Substitutions in a minibinder directed at FlgN

The target was the flagellar protein FlgN from Sphingomonadaceae, possibly a single domain of it.

Target sequence: MTNQRRAERASRSARYLSEEKFQALTGQVQTSYEKLDELLAHMLRMHADMIDTARTAGLEPEKGQKLFRKLNTCVSDLVISREDLVGAHLEATRIRMRTNQAERADGCYSPRPLIEGHQNGIRLVG

Starting binder sequence: DDDDVSSLLRAARRELDSLKSAASSEDSSSAKTILSRMENALKIKESLAEDVDDDDDSSEGRFLKRLLRRLLKDFAFVQAFFFKLLSS

Predicted complex (target, then binder):
Amino acid sequence: MTNQRRAERASRSARYLSEEKFQALTGQVQTSYEKLDELLAHMLRMHADMIDTARTAGLEPEKGQKLFRKLNTCVSDLVISREDLVGAHLEATRIRMRTNQAERADGCYSPRPLIEGHQNGIRLVG
Amino acid sequence: DDDDVSSLLRAARRELDSLKSAASSEDSSSAKTILSRMENALKIKESLAEDVDDDDDSSEGRFLKRLLRRLLKDFAFVQAFFFKLLSS
């Protein structure tokens, strides 16, 4: 068995696993967008109703300020998380583009395609 | 761990049931509207949690767990504040 044959088999396996993982990840990302946007809409409507209820109840200004800050934090956290999901989606797209490039070079497999100009400036931080 | 998604979801469901019970002794349409919206928001969070297995170590799975934990802690604050409004 030559090292070239082993490398070709490993490259095909890695490509196959990457495609399967890409399809699963893309599907989860799409579903997550839909649910996050729906949740944001419900949260905003609920927050408006809570502000109206607090106003009608005569909530003390200091307690009202704490409520408004926390409601804003809820929205901000969701929007920031949606931004992180967009970043994950873009990374999955980059992985698929690399996989498609490897498939087009089918006669001569490379186990590690080089990515020129790539910058490691974006990290997903949880 | 009390901070995991499953524990936070159970706590949120229990608190919502308690809020519904507390509000049923008041004839308030605004309270019923808020509780209905809380129910829908919790259902969406539960649906998001169903998409993530406890064994899911993918970056998306870890992201969703972290997101849900953060959102459920914020939700608990909103539930507690609404309980105070019902009591005032």

None of these binders was made or assayed, and all structures and effects on binding are computed predictions.

1. The interface of A41R/L48Y with the target was predicted to be far worse than that of the parent, here the starting design. Binder A41 had only grazed target L39, while binder L48 had rested against target K35. The mutant could not be placed reliably on the target. Both replacements were larger and may have crowded the second helix of the binder, although their effects could not be separated.

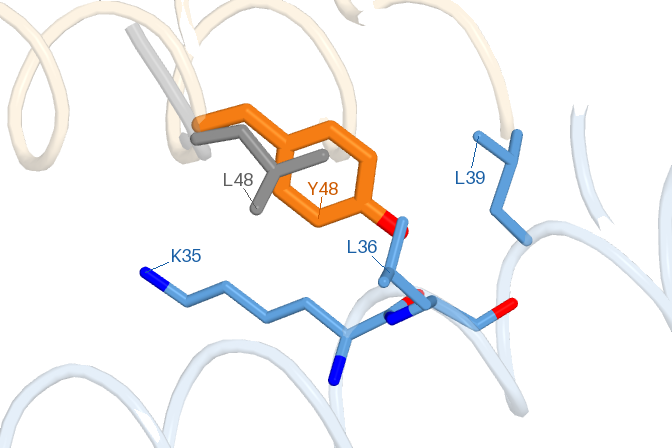
L48Y, superimposed on the parent's pose, near target K35, L36 and L39, with the old side chain gray, the new one orange and target residues blue. In every panel, a dashed line is a polar contact in that particular model; the description keeps to bonds found in a majority of the models.

2. The N40A/D74R mutant was dropped, as it was predicted to bind worse than the parent. Binder N40 had lain against target H42. Binder D74 had touched target C74 and formed a salt bridge with target K70, while sitting close to the like charge of target D77. Alanine shortened one side chain and arginine reversed the charge of the other, but without a dependable model of the complex, neither could be singled out.

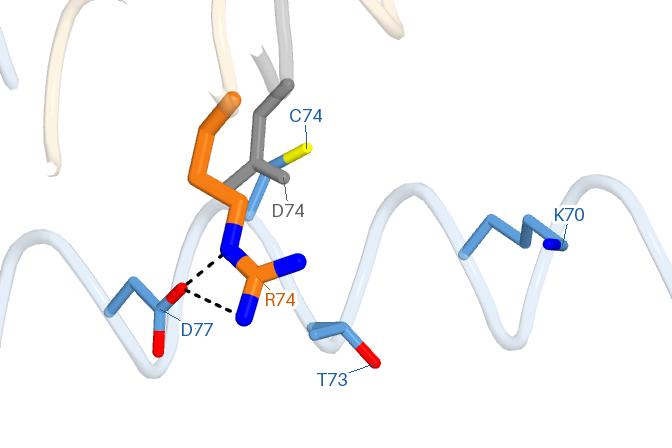
D74R with target K70, T73, C74 and D77.

3. I44L was a loser for predicted binding, by a wide margin. Binder I44 had nestled among target K35, E38, L39 and H42, and with leucine the binding mode became uncertain. The two side chains differ in branching rather than size, so this parent may have been sensitive to shape here, though the contacts did not explain so large a loss.

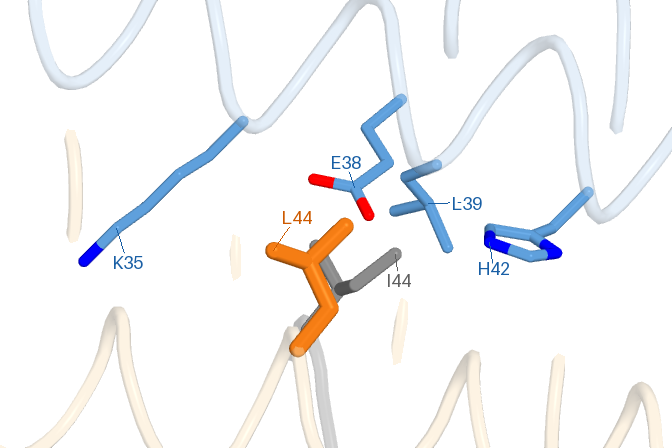
I44L with target K35, E38, L39 and H42.

4. For I44V/R70K/L85P, the computed interface was much poorer than the parent's, and no trustworthy pose emerged. Valine removed a carbon from binder position 44. Binder R70 had lain against target D77 and hydrogen-bonded to target S81, a reach that lysine might not reproduce. Binder L85 had only skimmed target M50 and A54, but proline could have disturbed the end of the third helix. Any of these might have contributed.

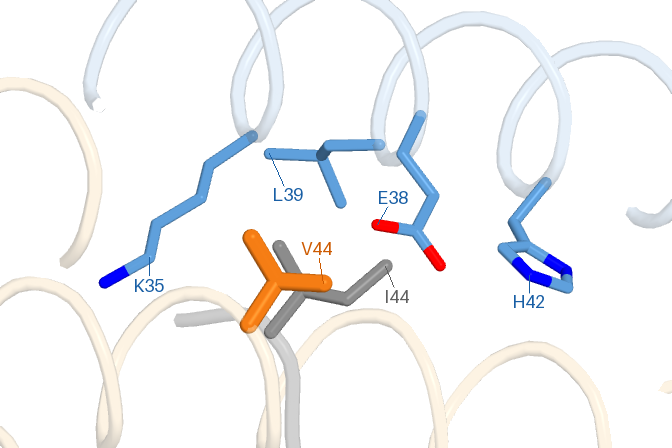
I44V, superimposed on the parent's pose, with target K35, E38, L39 and H42.

5. L64A/F82L was discarded, with far weaker predicted binding. Binder L64 had made only marginal contact with target S32, whereas the ring of binder F82 had rested on target M50. The mutant's position on the target was unresolved. Losing a favorable aromatic contact with methionine was one plausible cause, but trimming L64 might also have loosened the binder's own fold.

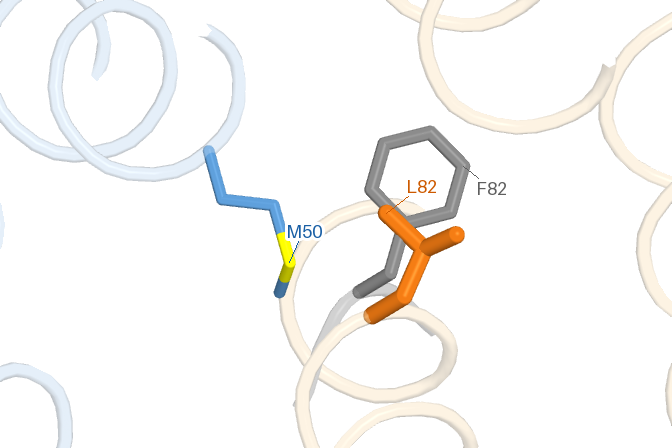
F82L with target M50.

6. R70E/F82L also counted as a heavy loss for predicted binding, and gave no reliable complex. Glutamate put a negative charge where binder R70 had met target D77 and S81, which could have repelled the aspartate. The binder's aromatic ring beside target M50 was removed again, so this mutant did not isolate the role of charge.

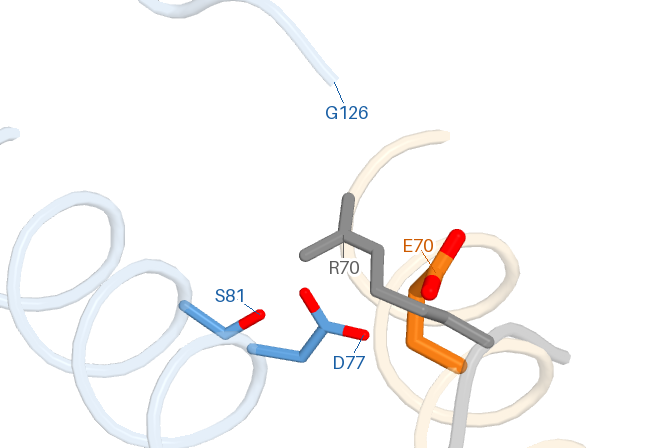
R70E, superimposed on the parent's pose, with target D77, S81 and G126.

7. The modelled interface of L48Q/L67M/F82W fell far below that of the parent. Binder L48 had contacted target K35, binder L67 target L36 and S81, and binder F82 target M50. The replacements were, respectively, more polar, more flexible and bulkier. Tryptophan preserved aromatic character at position 82, but with three changes and no well-defined pose, its suitability remained unknown.

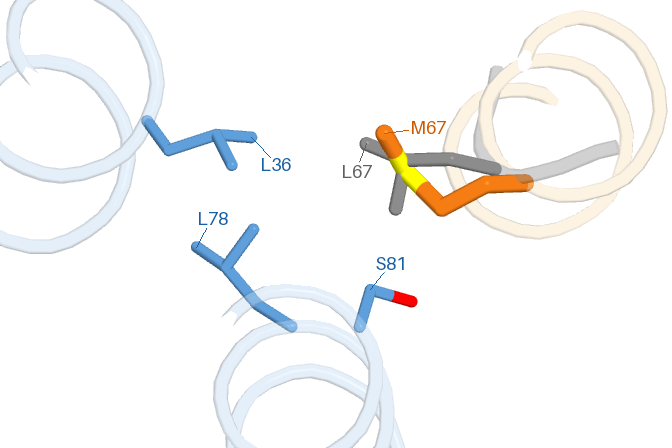
L67M, superimposed on the parent's pose, with target L36, L78 and S81.

8. R37E/D55N was a keeper, predicted to bind better, and became the parent. Binder R37 had formed a salt bridge with target D49, but lay close to the positive charge of target R45. E37 instead paired with R45, hydrogen-bonded to target H42 and stayed against target M46. Elsewhere, binder L48 reached target S32, and binder I44 lost contact with H42. Neither residue at binder loop position 55 touched the target consistently, so exchanging repulsion for attraction at R45 was the likelier, though unproven, explanation.

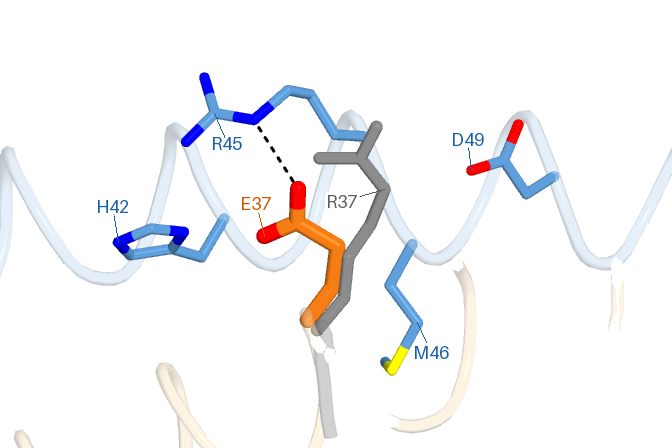
R37E with target H42, R45, M46 and D49.

9. I34A/D74R was a winner for predicted binding, and both substitutions were carried forward. At binder position 74, arginine gave up the salt bridge with target K70, formed one with the previously repulsive target D77, and lay against target T73 and C74. Binder A34 kept its contact with target D49 but lost target M50. Binder S30 and the backbone of A31 gained hydrogen bonds to target T53, which binder F82 now touched too, suggesting that alanine allowed a closer approach. The binder's L48 and F77 lost their respective contacts with target S32 and K70. Since D74R had also appeared in unsuccessful mutant 2, its value may have depended on the accompanying substitution or the parent.

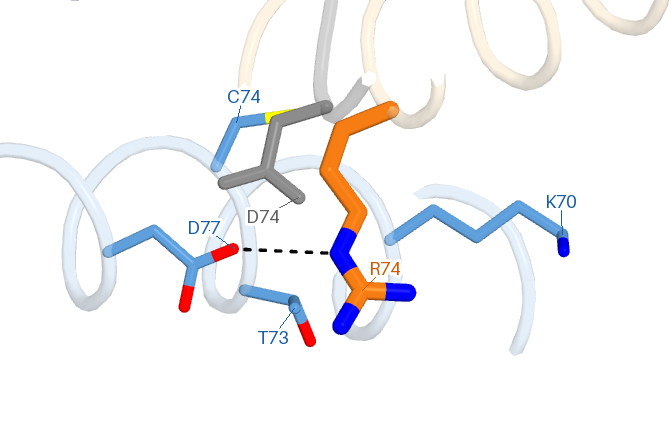
D74R with target K70, T73, C74 and D77.

10. The interface predicted for S28G/F82L was far worse than the parent's, with no settled binding mode. Binder S28, in a loop, had only brushed target T53, while binder F82 had covered both M50 and T53 of the target. F82L had now accompanied large losses with different partners, which cast suspicion on it, although added loop flexibility from glycine could not be excluded.

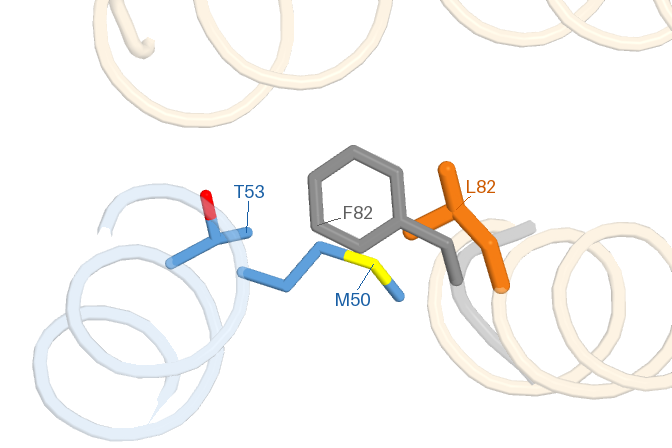
F82L with target M50 and T53.

11. A41K/V78T was rejected, since it was expected to bind much more weakly and could not be positioned with confidence. Binder A41 had lightly touched target L39 and H42, and binder V78 had sat against target M50 and L71. Lysine, like arginine earlier, may have been too long for position 41. Threonine preserved the shape of valine but brought a hydroxyl to a nonpolar patch, another possible cost.

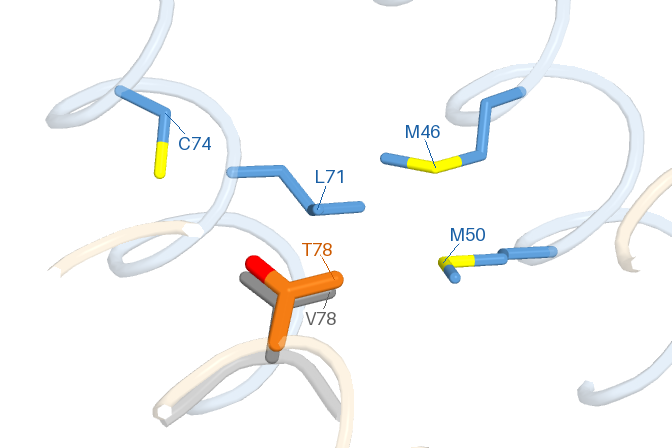
V78T, superimposed on the parent's pose, with target M46, M50, L71 and C74.

12. S28A/K45R proved a substantial loser in predicted binding. Binder S28 had been at the fringe of target T53, and binder K45 had lain along target L39. The model offered no credible pose. Arginine's broader tip might have fitted poorly, or the loop might have needed the serine hydroxyl, also absent in mutant 10. The contacts did not settle the matter.

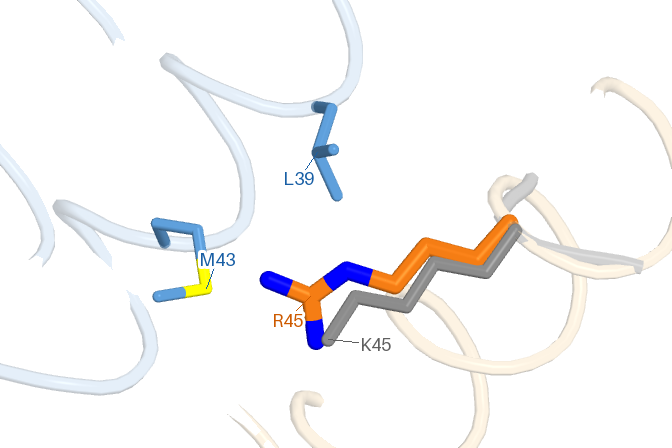
K45R with target L39 and M43.

13. For T33S, the computed interface was better than the parent's, and the substitution was retained. Binder T33 had simply rested against target D49, whereas S33 hydrogen-bonded to it. Because this was the only substitution, the gain could be assigned to it. Removing the methyl group probably freed the hydroxyl to turn toward the carboxylate.

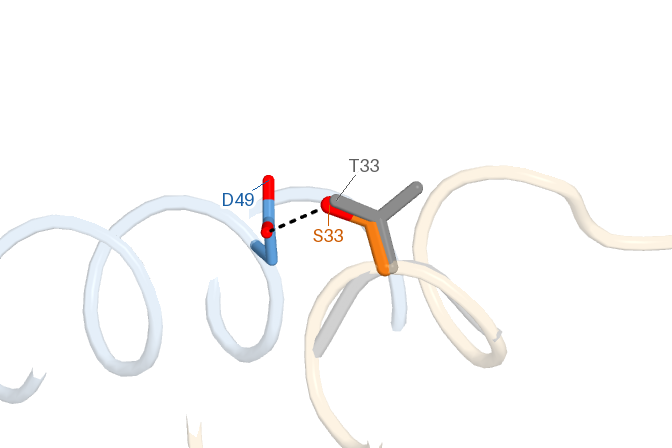
T33S with target D49.

14. L48P/L71V was set aside, with predicted binding far below the parent's and an uncertain pose. Binder L48 had contacted target K35, and binder L71 target L78. Proline lacks the backbone amide hydrogen needed within a helix and could have distorted the second one, while the shorter valine might have fallen short of L78.

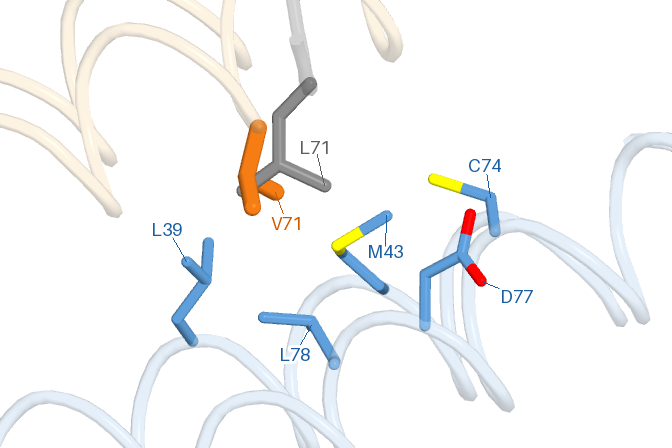
L71V with target L39, M43, C74, D77 and L78.

15. A41F amounted to a severe loss for predicted binding. Binder A41 had made only glancing contact with target L39, H42 and M43. Phenylalanine pressed against all three, and binder S30 gained contact with target D52, so the added contacts did not explain the outcome. Together with the arginine and lysine mutants, the result suggested that position 41 had little room and that bulk there strained the fit.

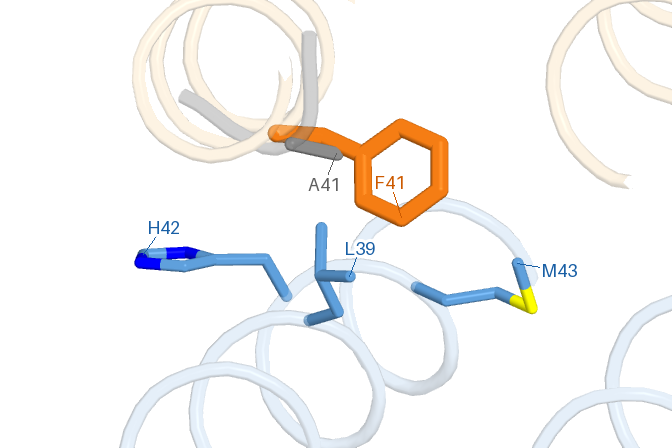
A41F with target L39, H42 and M43.

16. The interface of L67S/F77D was predicted to improve on the parent's, and this mutant took its place. Both substitutions weakened direct contacts, leaving binder S67 only just touching target S81, and binder D77 only just touching target K70. Elsewhere, binder A41 and F75 settled against target M43, and binder F81 reached K70, while binder F63 left S81 and F75 left target M46. The smaller side chains may have let the helices reseat, and aspartate offered a charge complementary to K70, but neither substitution was tested alone.

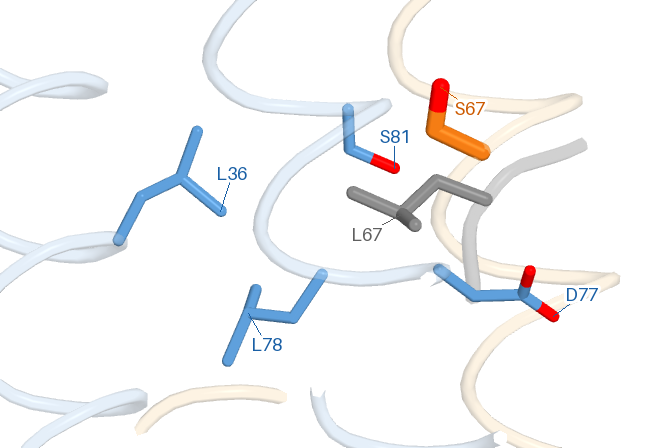
L67S with target L36, D77, L78 and S81.

17. I44L/D51I/S59I was kept as the new parent, with stronger predicted binding. Binder L44 touched the same target residues as isoleucine had, namely K35, E38 and L39. Binder I51 exchanged a salt bridge with K35 for packing against it and target S32. Binder S59 had lacked a persistent contact, but I59 reached target A10, A88 and A92. Binder D54 also gained a hydrogen bond to target Q28, and binder N55 and E60 came against target L25. The gain plausibly came from this extended, partly hydrophobic surface.

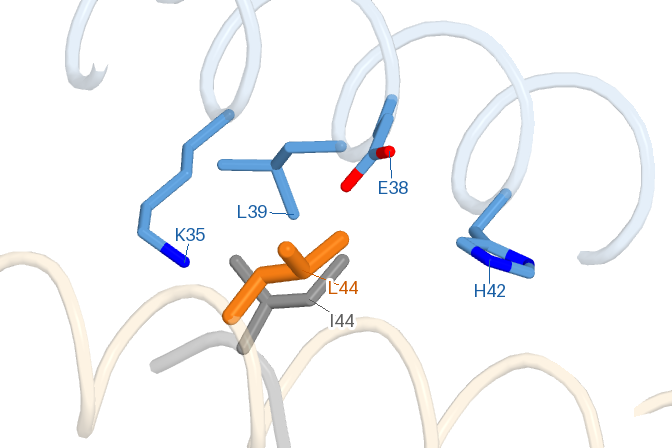
I44L with target K35, E38, L39 and H42.

18. L44I was about neutral for predicted binding, and the parent was unchanged. The restored isoleucine still met target K35, E38 and L39, although binder I51 lost contact with target S32. This reversal suggested that the preceding gain came from D51I, S59I or both. It also showed that the heavy predicted penalty for leucine in mutant 3 did not carry over to this background, perhaps because a broader interface tolerated small changes in shape.

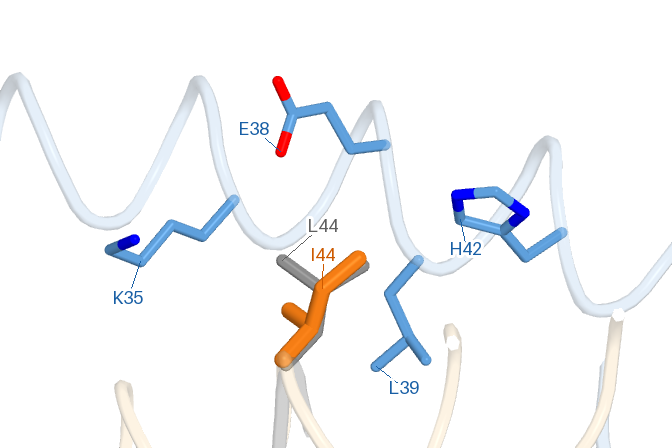
L44I with target K35, E38, L39 and H42.

Mutant 17 was the best design overall, with a confidently modelled interface and predicted binding far better than that of the starting design. It carried T33S/I34A/R37E/I44L/D51I/D55N/S59I/L67S/D74R/F77D.

Final binder sequence: DDDDVSSLLRAARRELDSLKSAASSEDSSSAKSALSEMENALKLKESLAEIVDDNDDSIEGRFLKRSLRRLLKRFADVQAFFFKLLSS

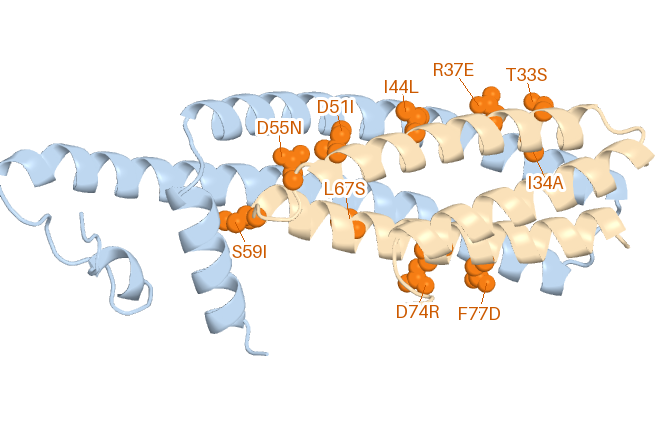
The final complex, with the target pale blue, the binder pale orange and side chains that differ from the start shown as orange spheres.

The predictions favored an interface carried by the binder's second and third helices, with charges matched to their neighbors on the target. In the final model, binder E37 paired with target R45, binder R74 with target D77, and binder D77 with target K70, although each had arrived alongside another substitution. Small residues suited the start of the second helix, with serine at binder position 33 hydrogen-bonding to target D49 and alanine beside it at 34. Serine was also accommodated at binder position 67, opposite target S81.

Nonpolar side chains were favored elsewhere. Binder position 44 ultimately accepted leucine or isoleucine, and binder L48 and I51 lay along target S32 and K35. Binder I59 covered the alanine patch of target A10, A88 and A92. In the third helix, binder L71, F75, V78, F81 and F82 met target leucines and methionines, with V78 and F82 sharing target M50.

The clearest thing to avoid was bulk at binder position 41, where the predictions favored alanine. They also argued for keeping proline out of the helices and preserving binder S28, L48, R70 and F82, though that evidence came only from combined substitutions.